Student: The target is an acylphosphatase from the Parcubacteria group: MRKRVKIRVFGRVQGVFFRTNAKTLAQELALSGWVRNKPDGSVGIEVEGDVTALSQFFDWCKQGTRYAKVERIESQEIPCEYSKDFCIL

The starting antibody Fv is: VH: EVQLQESGPSLVKPSQTLSLTCSVTGDSSTDNSVNWIRKFPGNKLEYMGYILYDGDTDYNPSLKSRISITRDTSKNQYYLQLNSVTTEDTATYYCARVNEPLAFEYWGQGTTLTVSS VL: DVLMTQTPLSLPVSLGDQASISCRSSQSSLLLKILKPTEWYLQKPGQSPKLLIYKVSNRFSGVPDRFSGSGSGTDFTLKISRVEAEDLGVYYCFQALTPSFTFGAGTKLELK

Tutor: Nothing here is measured in a lab: the structures are predicted, and each effect is judged from the modelled interface.

Student: Numbering sequentially along each chain, what does light Ile34 to Leu do?

Tutor: The isoleucine, in CDR-L1, rests on target Trp60. The mutation is predicted to be neutral, so the starting sequence remains the working design. Leucine lies against target Gln56 instead, apparently trading one contact for a comparable one.

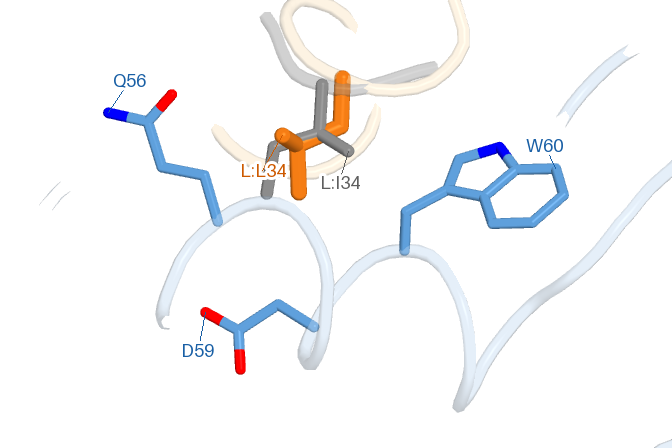
Light Ile34 to Leu near target Gln56, Asp59 and Trp60, with the old side chain gray, the new orange and the target blue. In every panel, a dashed line is a polar contact in that particular model; the text goes by what most predictions agree on, which may be fewer bonds.

Student: What about light Ile34 to Thr with heavy Leu52 to Ser?

Tutor: Ile34 meets target Trp60, while Leu52, in CDR-H2, lies against target Arg12 and Tyr67. This mutant is predicted to be strongly deleterious. It cannot be placed reliably on the target. Both replacements are smaller and more polar, so lost hydrophobic packing is plausible at either site.

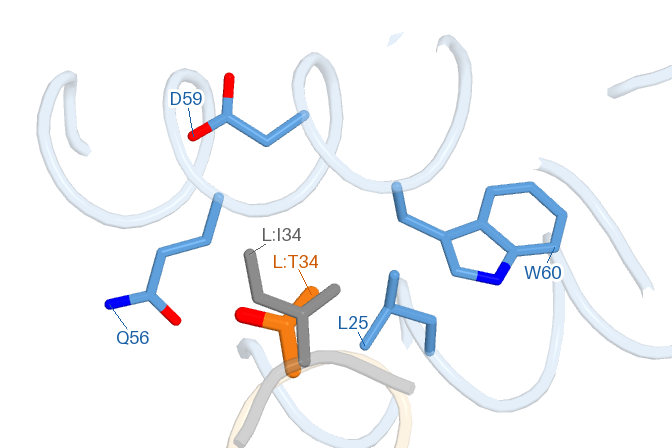
Light Ile34 to Thr near target Leu25, Gln56, Asp59 and Trp60.

Student: And heavy Leu52 to Met with heavy Val98 to Phe?

Tutor: Leu52 has those same partners, and Val98, in CDR-H3, contacts target Arg66 and Tyr67. The predicted effect is deleterious, again with an uncertain binding position. Both replacements are hydrophobic, so shape may be the problem: methionine lacks leucine's branch, and phenylalanine could crowd the site.

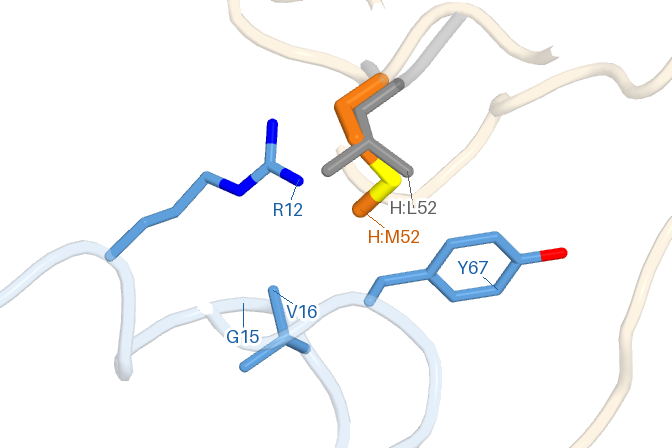
Heavy Leu52 to Met near target Arg12, Gly15, Val16 and Tyr67.

Student: How about heavy Phe104 to Ile with light Glu39 to Ser?

Tutor: Phe104 only grazes target Arg66, whereas Glu39 forms a salt bridge with it. The pair is predicted to be strongly deleterious, and no dependable arrangement emerges. Removing the arginine's charged partner is a likely cause, though the heavy mutation may contribute.

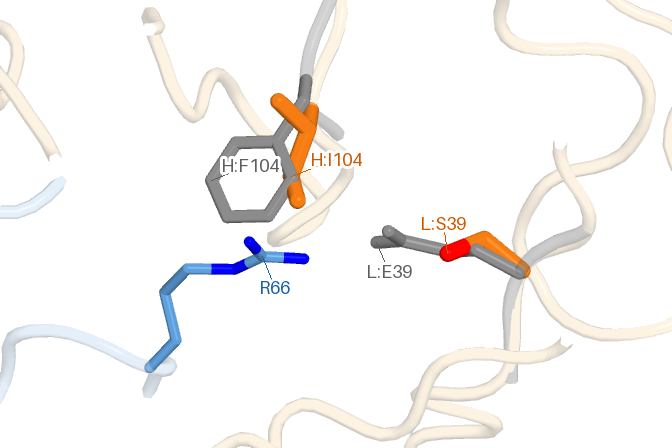
Light Glu39 to Ser and heavy Phe104 to Ile around target Arg66.

Student: What does light Leu31 to Asn do?

Tutor: This CDR-L1 leucine has no lasting contact with the target. The mutation is predicted to be strongly beneficial and enters the working design. Asparagine hydrogen-bonds to target Gln56 and Asp59 and sits against the latter, while light Ile34 adds contacts with target Leu25 and Gln56. An amide probably suits this polar stretch of helix, where leucine has no hydrogen bonds to offer.

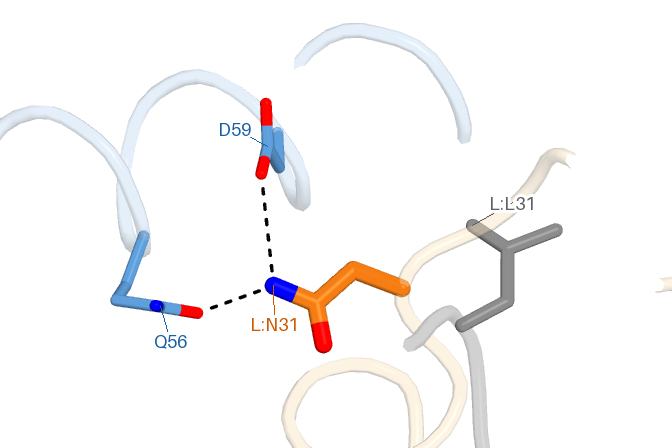
Light Leu31 to Asn beside target Gln56 and Asp59.

Student: What about light Glu39 to Arg with light Phe101 to Asp?

Tutor: Both meet target Arg66, Glu39 through its salt bridge and Phe101, in CDR-L3, through packing. Together the mutations are predicted to be strongly deleterious. The antibody shifts, Arg39 finds no stable partner, and light Asn31 loses its bond to target Asp59. Asp101 and heavy Asp58 now form salt bridges with target Arg66, but these apparently cannot replace the original arrangement.

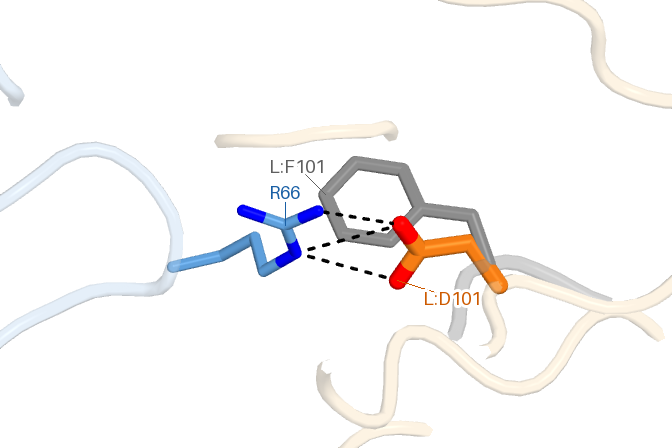
Light Phe101 to Asp beside target Arg66.

Student: And light Thr38 to Leu?

Tutor: Thr38, in CDR-L1, makes no consistent target contact. The prediction is strongly deleterious. Leucine makes none either, but three light-chain interactions disappear: Asn31 with target Asp59, Ile34 with target Leu25, and Thr98's backbone bond to target Gln63. The threonine may help hold the loops in shape.

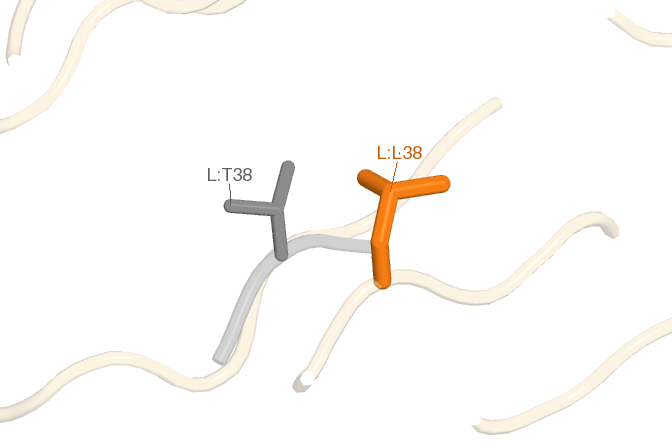
Light Thr38 to Leu, with no target residue close enough to draw.

Student: How about light Thr98 to Ile with light Phe101 to Leu?

Tutor: Thr98, in CDR-L3, bonds through its backbone to target Gln63 and also to the backbone of target Arg66, the residue Phe101 rests on. This combination is predicted to be strongly deleterious. Isoleucine lies against target Thr65 and Arg66 without those bonds, and leucine scarcely reaches the arginine. Losing either the polar group or the flat ring could be responsible.

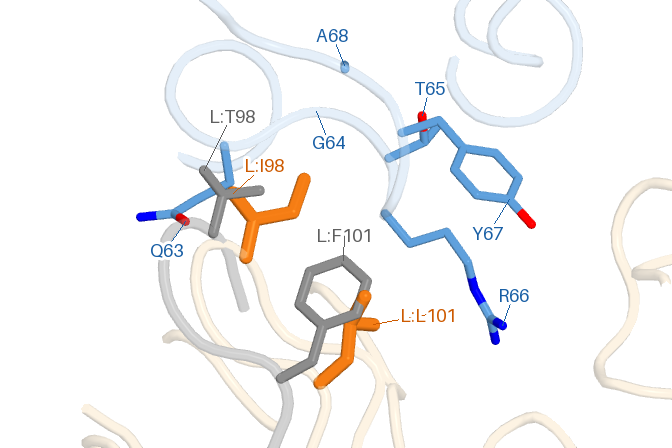
Light Thr98 to Ile and Phe101 to Leu along target residues Gln63 to Ala68.

Student: What about light Leu97 to Ile with light Phe101 to Tyr?

Tutor: Leu97 brushes target Gln63, and Phe101 lies on target Arg66. The mutant is predicted to be deleterious. Isoleucine still brushes the glutamine, and tyrosine keeps the packing while adding a bond to the arginine's backbone. Light Asn31 loses its bond to target Asp59, but the local contacts do not explain the decline.

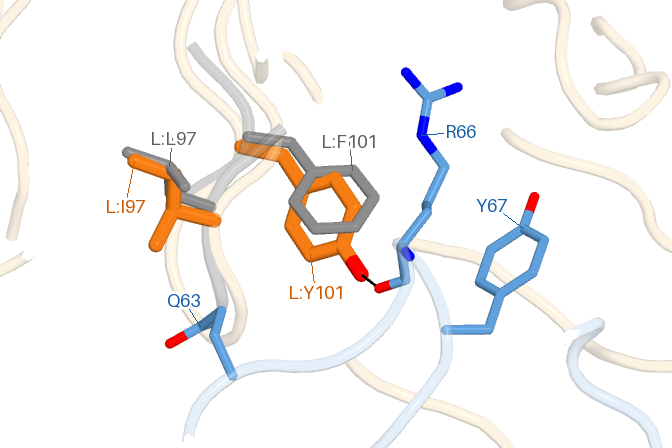
Light Phe101 to Tyr and Leu97 to Ile near target Gln63, Arg66 and Tyr67.

Student: And heavy Tyr50 to Ala with heavy Phe104 to Tyr?

Tutor: Tyr50 sits against target Tyr67, while Phe104 skims target Arg66. A deleterious effect is predicted. Both new residues make only marginal contact, and heavy Asp58 loses its packing and salt bridge with target Lys69. Removing the ring at heavy 50 may leave a gap, though its effect is not isolated.

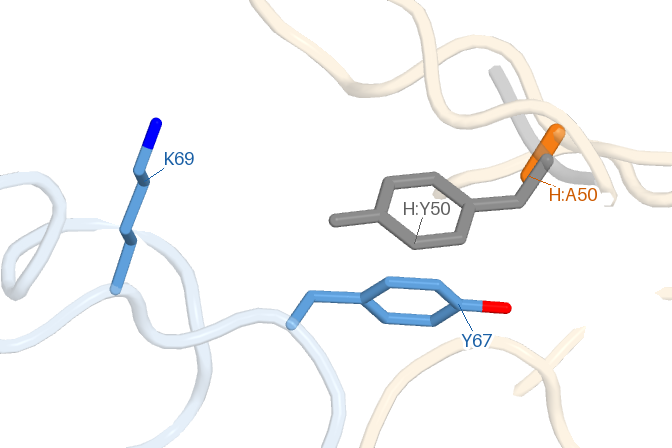
Heavy Tyr50 to Ala near target Tyr67 and Lys69.

Student: How about light Leu30 to Asn with light Leu97 to Phe?

Tutor: Each leucine just touches target Gln63. The pair is predicted to be strongly deleterious. Asn30 loses touch, and Phe97 settles against the glutamine, which loses its bond to the backbone of light Thr98. The larger ring might displace that bond, or Leu30 might support its own loop.

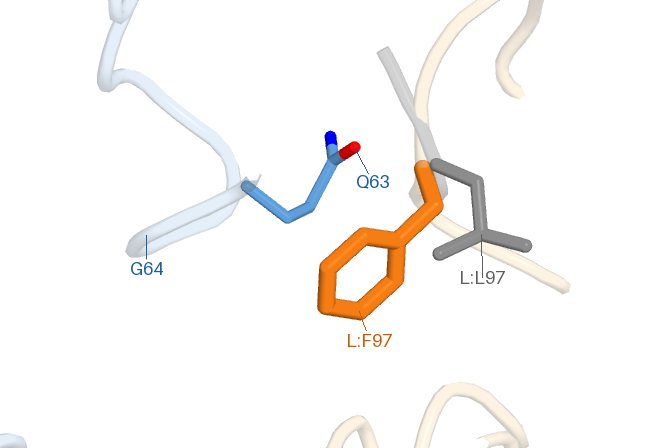
Light Leu97 to Phe near target Gln63 and Gly64.

Student: What about heavy Asp56 to Met with light Leu35 to Ser?

Tutor: Asp56 lies against target Arg12 in a salt bridge, and Leu35 contacts target Trp60 and Gln63. The predicted outcome is strongly deleterious. Methionine still meets the arginine but has no charge, and serine hardly reaches either partner. Both the lost salt bridge and the lost hydrophobic cover could matter.

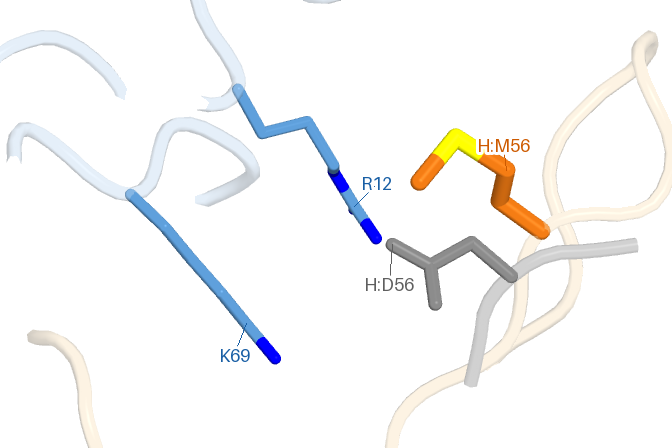
Heavy Asp56 to Met near target Arg12 and Lys69.

Student: What does light Thr98 to Lys do?

Tutor: The threonine bonds to target Gln63 and the backbone of target Arg66. This mutation is predicted to be neutral and is not kept. Lysine bonds to the backbones of target Thr65, Arg66 and Ala68. That may offset the loss of the light Asn31 bond to target Asp59 and the heavy Asp58 salt bridge to target Lys69.

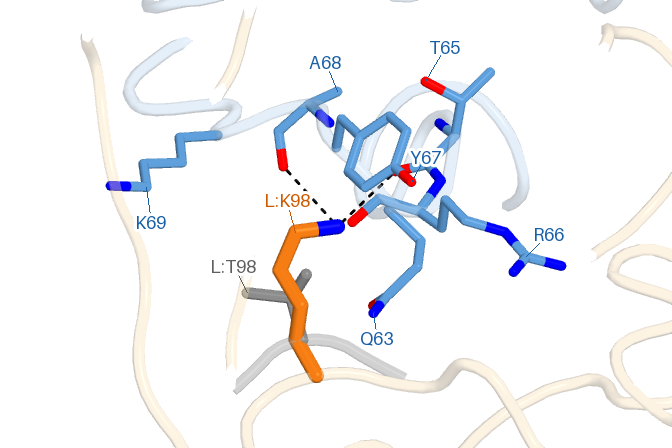
Light Thr98 to Lys near target Gln63 and residues Thr65 to Lys69.

Student: And light Glu39 to Asp?

Tutor: Glu39 forms the salt bridge with target Arg66. Shortening it is predicted to be strongly deleterious. The bridge survives, though light Asn31 loses its bond to target Asp59. Charge alone seems insufficient, and glutamate's extra reach may let the rest of the interface sit properly.

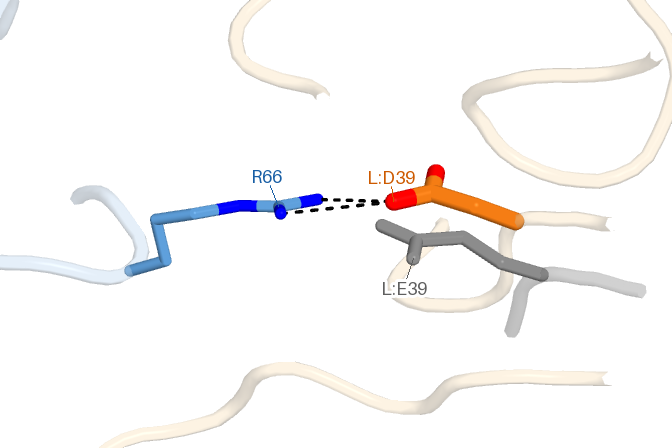
Light Glu39 to Asp beside target Arg66.

Student: How about heavy Asn32 to Asp with light Ile34 to Val?

Tutor: Asn32, in CDR-H1, has no regular target contact, while Ile34 now meets target Leu25, Gln56 and Trp60. The mutant is predicted to be beneficial and becomes the working design. Aspartate stays out of contact and valine keeps the same partners, so the contacts reveal neither the reason nor which mutation helps.

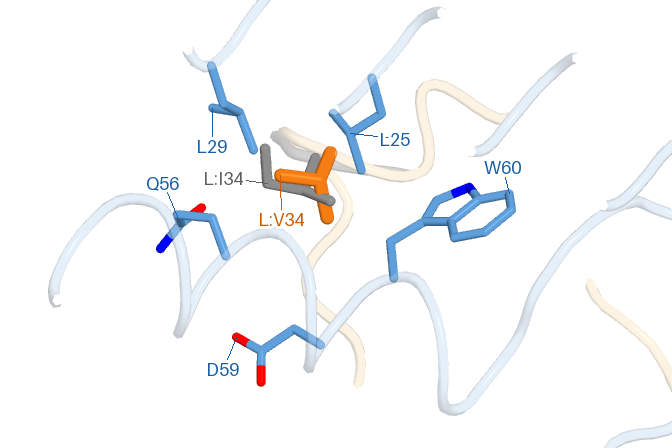
Light Ile34 to Val near target Leu25, Leu29, Gln56, Asp59 and Trp60.

Student: What about heavy Ser33 to Val with heavy Val98 to Ala?

Tutor: Ser33 contacts target Tyr67, and Val98 contacts target Arg66. The predicted effect is beneficial, so both join the working design. Val33 reaches target Phe17 as well as Tyr67, which Ala98 just grazes. Heavy Glu100 gains a bond to target Thr20, and heavy Leu102 gains packing on target Phe17 and Thr65, although heavy Asn35 loses its bond to target Tyr67. Valine may suit the aromatic rings while alanine lets CDR-H3 settle, but their contributions cannot be separated.

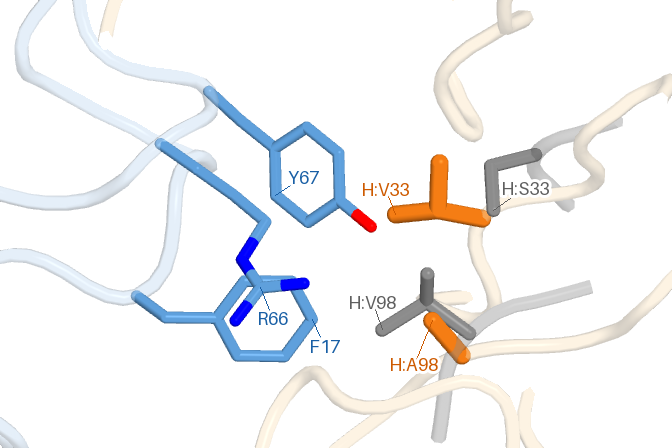
Heavy Ser33 to Val and Val98 to Ala near target Phe17, Arg66 and Tyr67.

Student: And heavy Phe104 to His with light Leu30 to Asn?

Tutor: Phe104 now has no persistent target contact, and Leu30 skims target Gln63. This pair is predicted to be deleterious. Neither replacement engages the target, yet light Asn31 loses its bonds to target Gln56 and Asp59, and light Thr98 its bond to target Arg66. That suggests an indirect effect on loop shape.

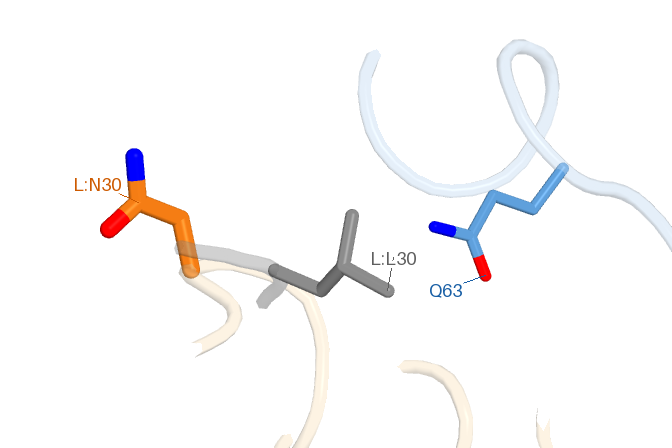
Light Leu30 to Asn near target Gln63.

Student: How about heavy Leu52 to His with light Phe94 to Arg?

Tutor: Leu52 rests on target Tyr67, and Phe94 lightly touches target Arg66. The prediction is strongly deleterious, with no trustworthy placement on the target. Histidine may fit the tyrosine poorly, or the new arginine may repel the target's.

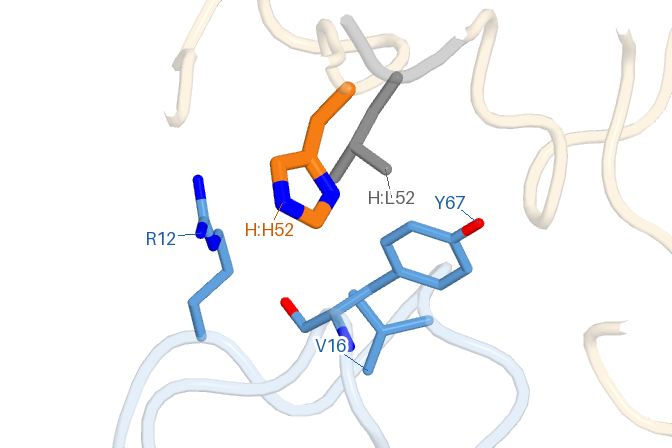
Heavy Leu52 to His near target Arg12, Val16 and Tyr67.

Student: Which design comes out best overall?

Tutor: The working design, which carries light Leu31 to Asn and Ile34 to Val, plus heavy Asn32 to Asp, Ser33 to Val and Val98 to Ala. It is predicted to be far better than the start, with a confidently modelled interface: VH: EVQLQESGPSLVKPSQTLSLTCSVTGDSSTDDVVNWIRKFPGNKLEYMGYILYDGDTDYNPSLKSRISITRDTSKNQYYLQLNSVTTEDTATYYCARANEPLAFEYWGQGTTLTVSS VL: DVLMTQTPLSLPVSLGDQASISCRSSQSSLNLKVLKPTEWYLQKPGQSPKLLIYKVSNRFSGVPDRFSGSGSGTDFTLKISRVEAEDLGVYYCFQALTPSFTFGAGTKLELK

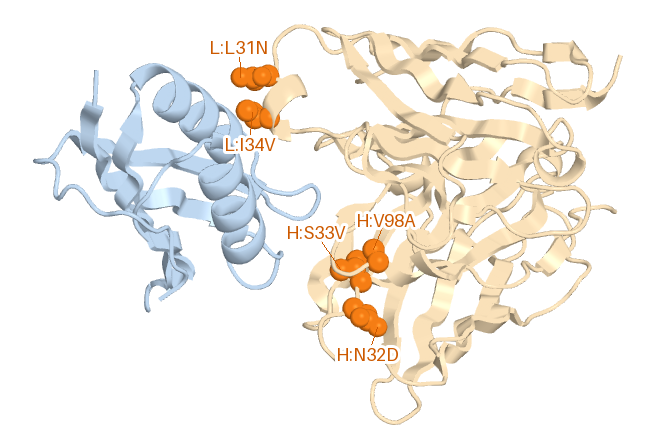
The final complex, with the target pale blue, the antibody pale orange and the mutated side chains as orange spheres.

Student: What does this target want from a binder?

Tutor: The predictions favor surrounding target Arg66 with a full-length glutamate at light 39, phenylalanine at light 101, a hydrogen-bond donor at light 98 and a backbone bond from heavy Leu102. Target Phe17 and Tyr67 take nonpolar or aromatic cover from heavy Val33, Tyr50, Leu52 and Leu102, with a small residue at heavy 98. Target Arg12 and Lys69 pair with heavy Asp56 and Asp58.

On the target's helices, the predictions favor aliphatic residues at light 34 and 35 against Trp60, and asparagine at light 31 for Gln56 and Asp59, the clearest single gain.

They disfavor shortening light Glu39 or putting leucine at light 38, even though that position sits off the interface. Replacing heavy Leu52, heavy Phe104, light Leu30, light Leu97 or light Phe101 also looks risky, though that evidence comes only from paired mutations.